Q: The target is a TraR/DksA-family transcriptional regulator from Desulfovibrionaceae, or perhaps one domain of it. The binder is an antibody Fv, with heavy chain H: and light chain L:, each numbered sequentially from its first residue.
Target sequence: MNDADRDRMKRCLAEEMERCRAEIARLETTADPVAVDSAVGRLSRMDTLVNQGVSGQSLSKARRRLLLLDRALRNADYPGFGECVECGNPIPVKRLLLVPETEYCVHCAPE
Starting binder sequence: VH: QVQLVQSGAEVAKPGTSVKLSCKASGYIFTKFNMQWVKQRPGQGLEWIGTIDLSDGSTGYAQKFQGKATLTADKSSKTVYMHLSSLASEDSAVYYCARDRRLPGSGMAYWGQGTSVTVSS VL: DIVMTQSHLSMSTSLGDPVSITCKASQDVDSDLAWYQQKPGQSPRRLIYSELPRAIGVPDRFTGSGAGTDFTFTISSVQAEDLAVYYCQQDKSDPLTFGGGTKLEIK

Predicted starting complex, target first:
Amino acid sequence: MNDADRDRMKRCLAEEMERCRAEIARLETTADPVAVDSAVGRLSRMDTLVNQGVSGQSLSKARRRLLLLDRALRNADYPGFGECVECGNPIPVKRLLLVPETEYCVHCAPE
Amino acid sequence: QVQLVQSGAEVAKPGTSVKLSCKASGYIFTKFNMQWVKQRPGQGLEWIGTIDLSDGSTGYAQKFQGKATLTADKSSKTVYMHLSSLASEDSAVYYCARDRRLPGSGMAYWGQGTSVTVSS
Amino acid sequence: DIVMTQSHLSMSTSLGDPVSITCKASQDVDSDLAWYQQKPGQSPRRLIYSELPRAIGVPDRFTGSGAGTDFTFTISSVQAEDLAVYYCQQDKSDPLTFGGGTKLEIK
Repeated sequence: MNDADRDRMKRCLAEEMERCRAEIARLETTADPVAVDSAVGRLSRMDTLVNQGVSGQSLSKARRRLLLLDRALRNADYPGFGECVECGNPIPVKRLLLVPETEYCVHCAPE
Repeated sequence: QVQLVQSGAEVAKPGTSVKLSCKASGYIFTKFNMQWVKQRPGQGLEWIGTIDLSDGSTGYAQKFQGKATLTADKSSKTVYMHLSSLASEDSAVYYCARDRRLPGSGMAYWGQGTSVTVSS
Repeated sequence: DIVMTQSHLSMSTSLGDPVSITCKASQDVDSDLAWYQQKPGQSPRRLIYSELPRAIGVPDRFTGSGAGTDFTFTISSVQAEDLAVYYCQQDKSDPLTFGGGTKLEIK
């Protein structure tokens, strides 16, 4: 990966981490129904229960994504950054810009 | 499919040397590091050293400095470990393991191990 | 050198029960810690890289948690095939170092 693409990826990772932190903060507010009720008026009891269930699953996913993004950013200056964990082929920068936390090329990814 | 195939068991006399091999397949050889790990019978795992297969640079645990020497042949995708001045404490199983060229990934793929027995 | 300590040399548990194995680093290793399983007569197998994604093909029942110096490996429901020695290993700095291992025995 050349220096320009590396710098671009560092900025992308930092921006995605900031967005992910904001998402986590928002989901934590939804997972606390007392805070939601007091801040913005009332939600029905049924709407609150549904939101709590969805928010719990989404919160777990968002926290996991933040850890992956943080690891990618901490490793961004290493020679192995942007290389597929299975085969070693470079992951195209276009794919990294879309999914900056990925460690697989499209050929090795299970999903 | 990533595979690491190690050379066969060795029996050697004290004071001699042995050269172990680890042949890699299923990935781009020069894009990874190869680690070497020692395990004496009934004992835990002990890191020996690493070789960066892009440039051949090596690093060793202090205990193995001068004991182990890592080299590679890119054309055969094979890493070698030379053990010198064999003594009874060198009797162990030796593993090669592939690691990424960045920290914090662990050793995802391991060879089957090579048993070295230094005769008494 | 970073010393990795697993306080229990062995643990006994029953099928279906949860078990947790601990590992302590002598220095902060961030999240750069791996967990390995070694069954009798076999090579080590990486199960967990940090407390993050399981390695490909590793069952859901295996999880890792912790950061810094204190780490936990958990099997949520122990299976018969989980009979093994479990090692932690720090990957932050050379020399790479392993814990002494914890043998899991199934009653």
Which part of the target does the antibody face?

A: It faces a helix carrying R64, L67, L68, D70, R71, R74 and N75, then loops from Y78 to N89, with E103, Y104 and P110 nearby. The surface mixes arginines, acids and small greasy patches. In the starting model, heavy-chain CDRs H1 and H3 cover mostly the loops, while the light chain lies along the helix. Both the structures and the binding changes come from a computational model judging predicted interfaces; nothing here is measured.

Q: H:F32 sits in CDR-H1 and packs on target V85, C87 and G88. What does the substitution H:F32H do?

A: The modelled interface deteriorates, so the parent sequence stays as it is. H:H32 stays near the same residues but makes only slight contact. H:R100 also gives up its salt bridge with target E103, though it gains hydrogen bonds to the backbone of G80 and E83. A likely reason is that histidine is more polar than phenylalanine and suits this greasy contact less well.

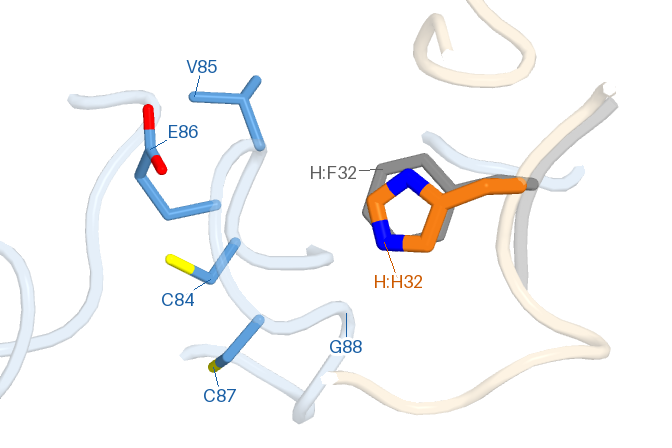
H:F32H beside target C84, V85, E86, C87 and G88, with the old side chain gray, the new one orange and the target's residues blue. Throughout, dashed lines are the polar contacts of just the one model drawn; the text follows the consensus of the predictions, so the two can differ.

Q: The next variant puts leucine there, H:F32L, and adds L:S50L in CDR-L2, where L:S50 hydrogen-bonds to target R71. How does it fare?

A: Computed binding goes down, and the parent sequence is kept. H:L32 holds no lasting contact, and L:L50 only grazes R64 in place of the bond to R71. The binder also shifts, and H:I28 loses its backbone pairing with C87. Leucine cannot replace serine's side-chain hydrogen bond, which may contribute, but the two substitutions cannot be separated.

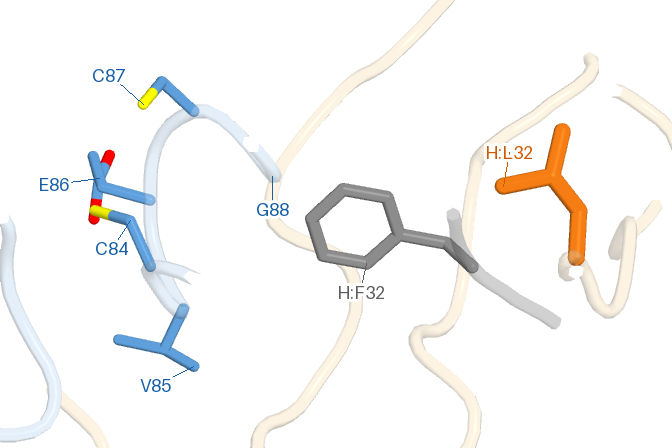
H:F32L near target C84, V85, E86, C87 and G88.

Q: What about H:F32I together with H:Y109H? H:Y109, in CDR-H3, packs on target E86 and hydrogen-bonds to it.

A: This pair is expected to hurt, so neither substitution is carried forward. H:H109 keeps the packing and the bond to E86, and even adds one to that residue's backbone. H:I32, however, loses steady contact with the target, and H:K31 no longer packs on E83. The loss of the aromatic ring at 32 is a plausible cause, though the pairing leaves that unproven.

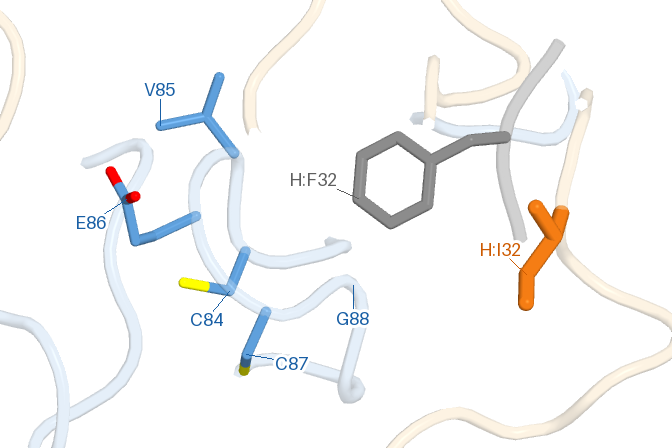
H:F32I near target C84, V85, E86, C87 and G88.

Q: H:R100 lies in CDR-H3, packing on target V85 and forming a salt bridge with E103. What if it becomes phenylalanine, H:R100F?

A: The modelled interface improves, and H:F100 joins the parent sequence. The salt bridge is gone, but the new ring packs on G80, E83, C84 and V85. Some neighbours pay for it: H:Y27 and H:I28 lose their contacts with C87. The broader packing of an aromatic side chain probably outweighs the lost charge pair here.

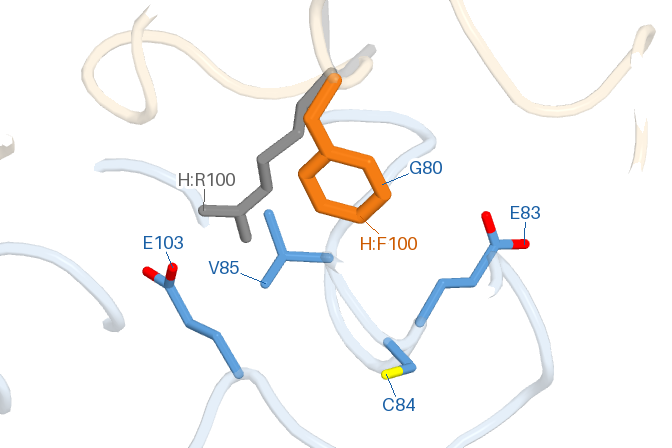
H:R100F with target G80, E83, C84, V85 and E103.

Q: From that parent, one variant combines H:R101P in CDR-H3 with L:L52K in CDR-L2. H:R101 packs on target P79 and pairs backbone to backbone with G80; L:L52 now packs on R64. Does the combination help?

A: It does: computed binding goes up, and both substitutions enter the parent sequence. H:P101 merely brushes G80, while L:K52 packs on L67, something the carbon chain of a lysine can do. H:Y27 and H:I28 regain their contacts with C87, and H:V2 now packs on E86. On the other side, L:D30 loses its salt bridge with R74. The contacts do not show which substitution deserves the credit.

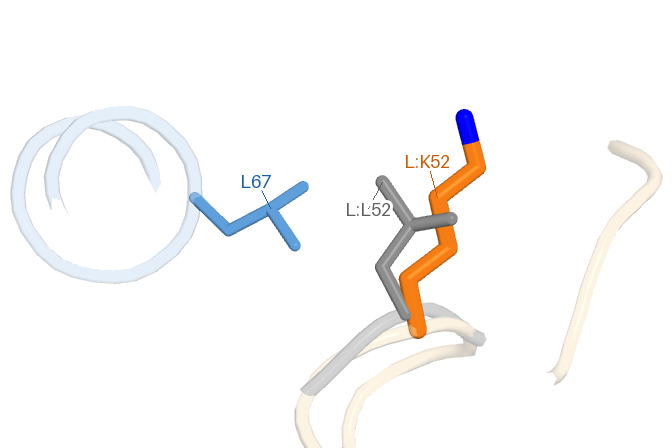
L:L52K near target L67, with the old binder laid onto the new pose.

Q: Back in CDR-H1, H:Y27 packs on target C87, close to H:F32. What follows from H:Y27L with H:F32G?

A: The modelled interface deteriorates sharply, and the parent sequence is unchanged. H:L27 barely reaches E86, and H:G32 makes no steady contact. Losses spread to H:I28, which gives up C87 and N89, and to H:R98, which drops its bond to the backbone of V85. Removing two aromatic rings at once likely strips this patch of its packing, but the share of each is unknown.

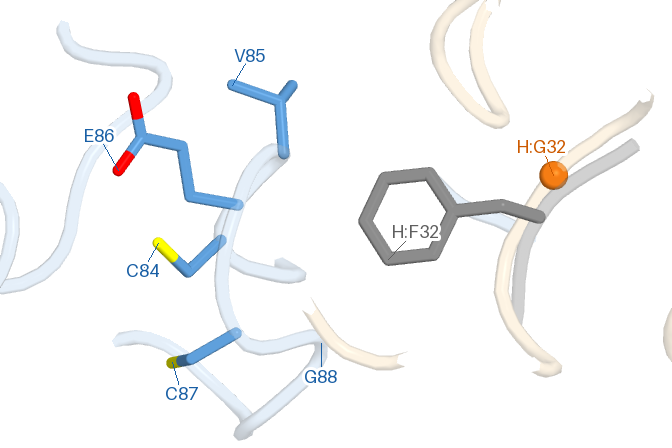
H:F32G near target C84, V85, E86, C87 and G88.

Q: H:R98, at the start of CDR-H3, uses its side chain to hydrogen-bond to the backbone of target V85 and E86. How does H:R98L do alongside H:P101Y?

A: Far worse by prediction, so the parent sequence stands. H:L98 touches nothing steadily, while H:Y101 gains a backbone hydrogen bond to R71. The whole binder also settles in a different pose. Leucine's side chain cannot make the hydrogen bonds arginine made, a probable part of the loss, though H:P101Y may share in it.

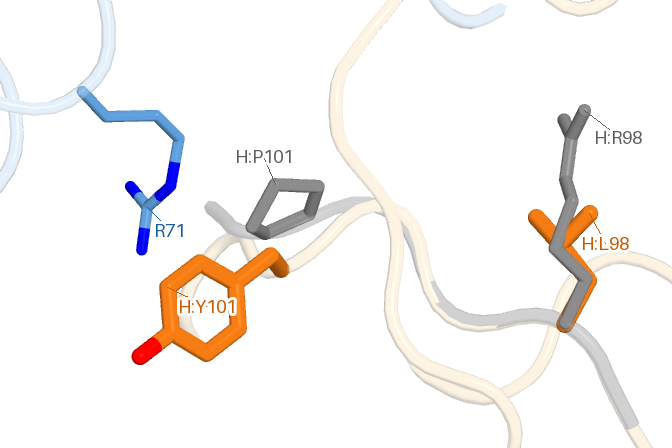
H:R98L and H:P101Y near target R71, with the old binder laid onto the new pose.

Q: Suppose H:Y27 becomes asparagine, H:Y27N, and H:P103 becomes aspartate, H:P103D. H:P103 packs on target Y78, and its backbone hydrogen-bonds to R71 and N75.

A: That variant is expected to hurt badly, and it is set aside. The model cannot place the altered binder reliably, so there are no new contacts worth reading. Both positions held useful contacts before, but the prediction does not reveal which substitution does the damage.

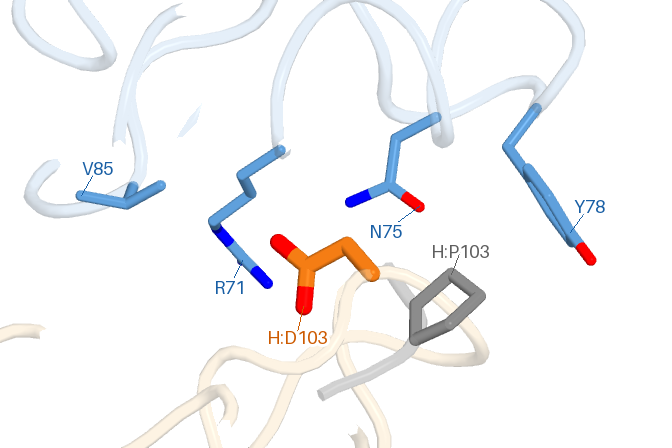
H:P103D near target R71, N75, Y78 and V85, with the variant laid onto the earlier design's pose.

Q: Can larger rings do more? H:I28W changes a residue that pairs with target C87 and packs on G88 and N89; H:L102W changes one that packs on N75, Y78 and G80.

A: No, computed binding goes down, and the parent sequence keeps both original residues. H:W28 retains C87 and G88 but loses N89. H:W102 reaches R71 and F81 while giving up G80. L:R54 also loses its backbone hydrogen bond to R64. With contacts both won and lost, the listed changes do not fully explain the decline.

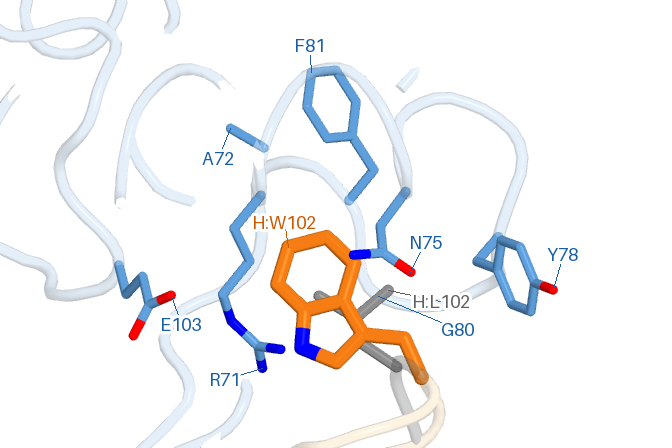
H:L102W near target R71, A72, N75, Y78, G80, F81 and E103.

Q: On the light chain, L:S31 in CDR-L1 lightly touches target R74. What does L:S31G do?

A: Hardly anything: the modelled interface is about the same, and the parent sequence retains serine. L:G31 loses the faint touch on R74, while L:Y49 gains a hydrogen bond to E103. The serine probably contributes little, as so slight a contact would suggest.

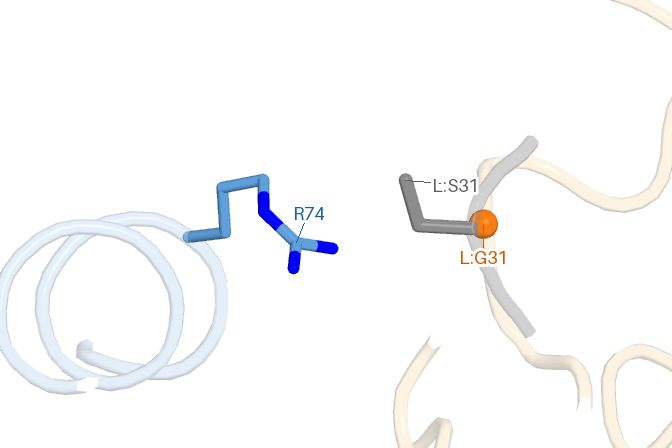
L:S31G near target R74.

Q: Tryptophan at 32 would keep an aromatic ring. How does H:F32W perform with H:Y109W?

A: The pair is predicted to weaken binding, so the parent sequence does not change. H:W32 still packs on V85, C87 and G88. H:W109 packs on V85 and E86 but loses the hydrogen bond to E86. Nearby, H:K31 stops packing on E83, and H:F100 lets go of G80 and E83. The bulk of two tryptophans may disturb these neighbours, although neither is tested alone.

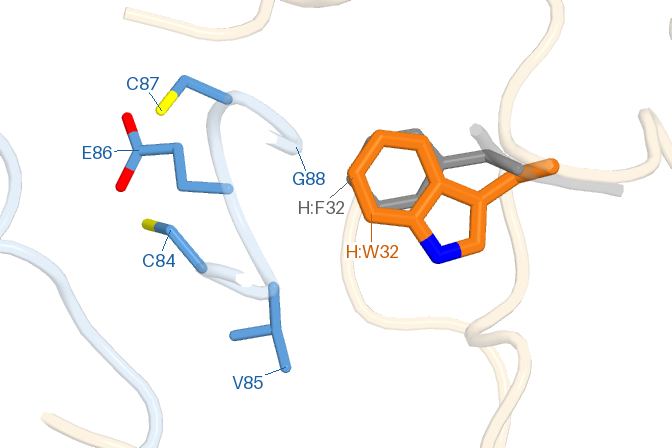
H:F32W near target C84, V85, E86, C87 and G88.

Q: Now H:R98G, paired with H:G104T. H:G104 is a CDR-H3 residue whose backbone hydrogen-bonds to target R71.

A: The modelled interface deteriorates greatly, and both originals remain in the parent sequence. No trustworthy placement emerges, so new contacts cannot be compared. Glycine does lack the side chain that let H:R98 bond to the backbone of V85 and E86, which may matter, but H:G104T is an equally open suspect.

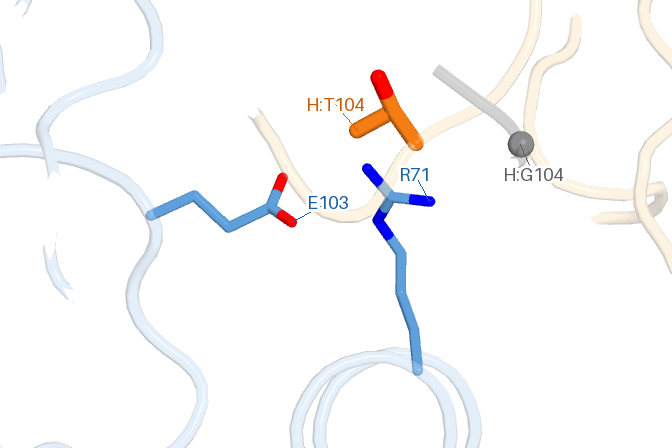
H:G104T near target R71 and E103, with the variant laid onto the earlier design's pose.

Q: What of H:I28P with L:Y49T? L:Y49 is a framework residue packing on target R71.

A: Computed binding goes down, leaving the parent sequence in place. H:P28 barely meets C87, its backbone pairing lost, and L:T49 has no steady contact. The pose shifts, and H:V2, H:Y27 and H:K31 lose packing too. New light-chain bonds to R71 and R74 do not make up for this. Proline's restricted backbone is a likely contributor at 28, but the effect of L:Y49T is not isolated.

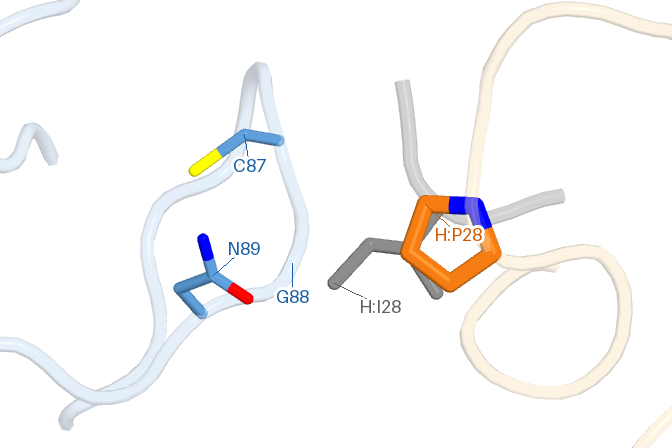
H:I28P near target C87, G88 and N89.

Q: Charge is another option: L:S31K in CDR-L1 with L:S50D in CDR-L2, where L:S50 currently hydrogen-bonds to target R74.

A: The modelled interface improves, and both substitutions are carried forward. L:D50 packs on R71 and forms salt bridges with R71 and R74. L:K31 forms one with D70 and packs on R74, despite the like charge there. Opposite charges probably suit this charged helix, though the gain belongs to the pair as tested.

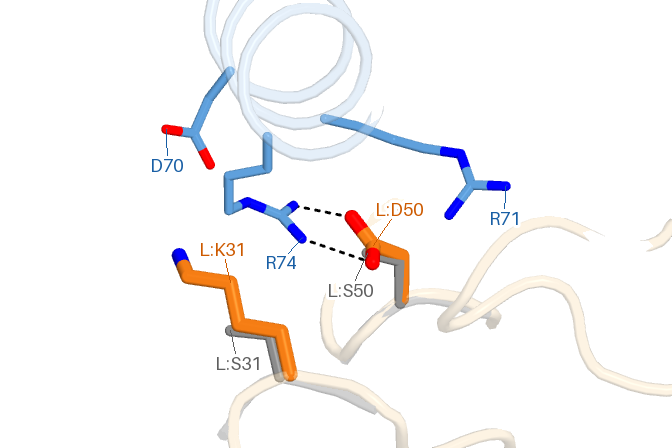
L:S31K and L:S50D near target D70, R71 and R74.

Q: With those in the parent sequence, how does H:L102I with H:G104P turn out?

A: Much worse by prediction, so neither is adopted. H:I102 keeps N75 and G80 but loses Y78, and H:P104 only skims R71, without the backbone hydrogen bond. H:F100 also loses G80 and E83. Proline's limits on the backbone may explain part of the drop; the pair does not say how much.

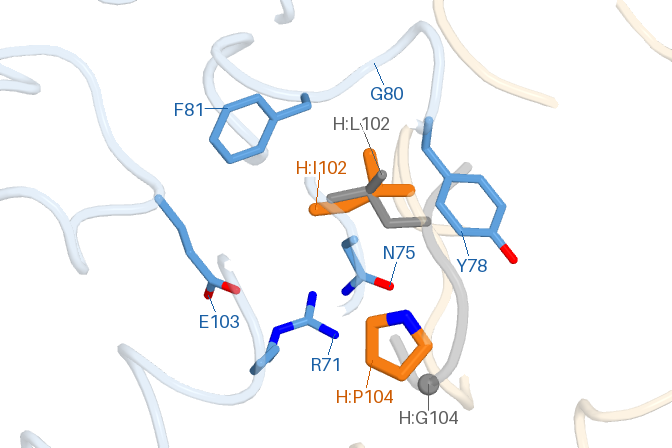
H:L102I and H:G104P near target R71, N75, Y78, G80, F81 and E103.

Q: Which sequence is best overall?

A: It is the parent sequence carrying H:R100F, H:R101P, L:L52K, L:S31K and L:S50D. Its computed binding is far better than the starting design's, and its predicted interface is confident. Whether it truly binds remains unknown.
Best binder sequence: VH: QVQLVQSGAEVAKPGTSVKLSCKASGYIFTKFNMQWVKQRPGQGLEWIGTIDLSDGSTGYAQKFQGKATLTADKSSKTVYMHLSSLASEDSAVYYCARDFPLPGSGMAYWGQGTSVTVSS VL: DIVMTQSHLSMSTSLGDPVSITCKASQDVDKDLAWYQQKPGQSPRRLIYDEKPRAIGVPDRFTGSGAGTDFTFTISSVQAEDLAVYYCQQDKSDPLTFGGGTKLEIK

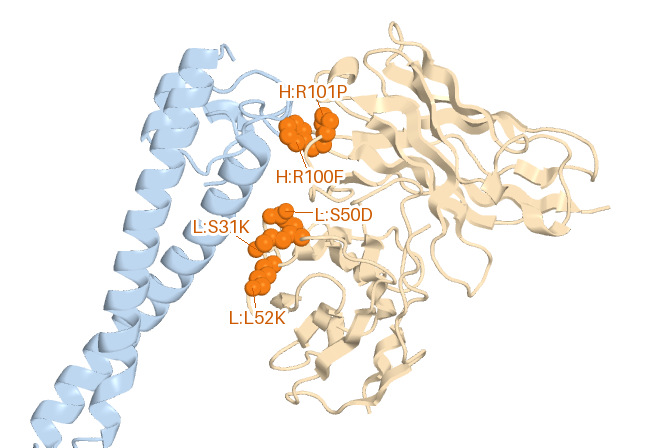
The whole final complex, with the target pale blue, the binder pale orange and the side chains that differ from the start shown as orange spheres.

Q: What does this target want from a binder?

A: Around V85, C87 and G88, the predictions favor phenylalanine at H:32. Histidine alone is worse there, and leucine, isoleucine, glycine and tryptophan all sit in losing pairs. They also favor keeping H:Y27 and H:I28 against C87, and an aromatic at H:100 against G80, E83, C84 and V85, the one gain tied to a single substitution.

At H:98, the model favors an arginine that can hydrogen-bond to the backbone of V85 and E86; both replacements fail badly, though always with a partner. H:L102, H:P103 and H:G104 are best left alone for the same reason, with the same doubt.

Along the helix, the light chain does well with an acid at L:50 facing R71 and R74, and a lysine at L:31 near D70. Glycine at L:31 changes little, so that position tolerates change. Lysine at L:52 can lie against L67, but its own value is unproven.

The predictions advise against trading the H1 aromatics for small or polar residues, putting proline at H:28 or H:104, or assuming that a bigger ring or an extra contact means better binding.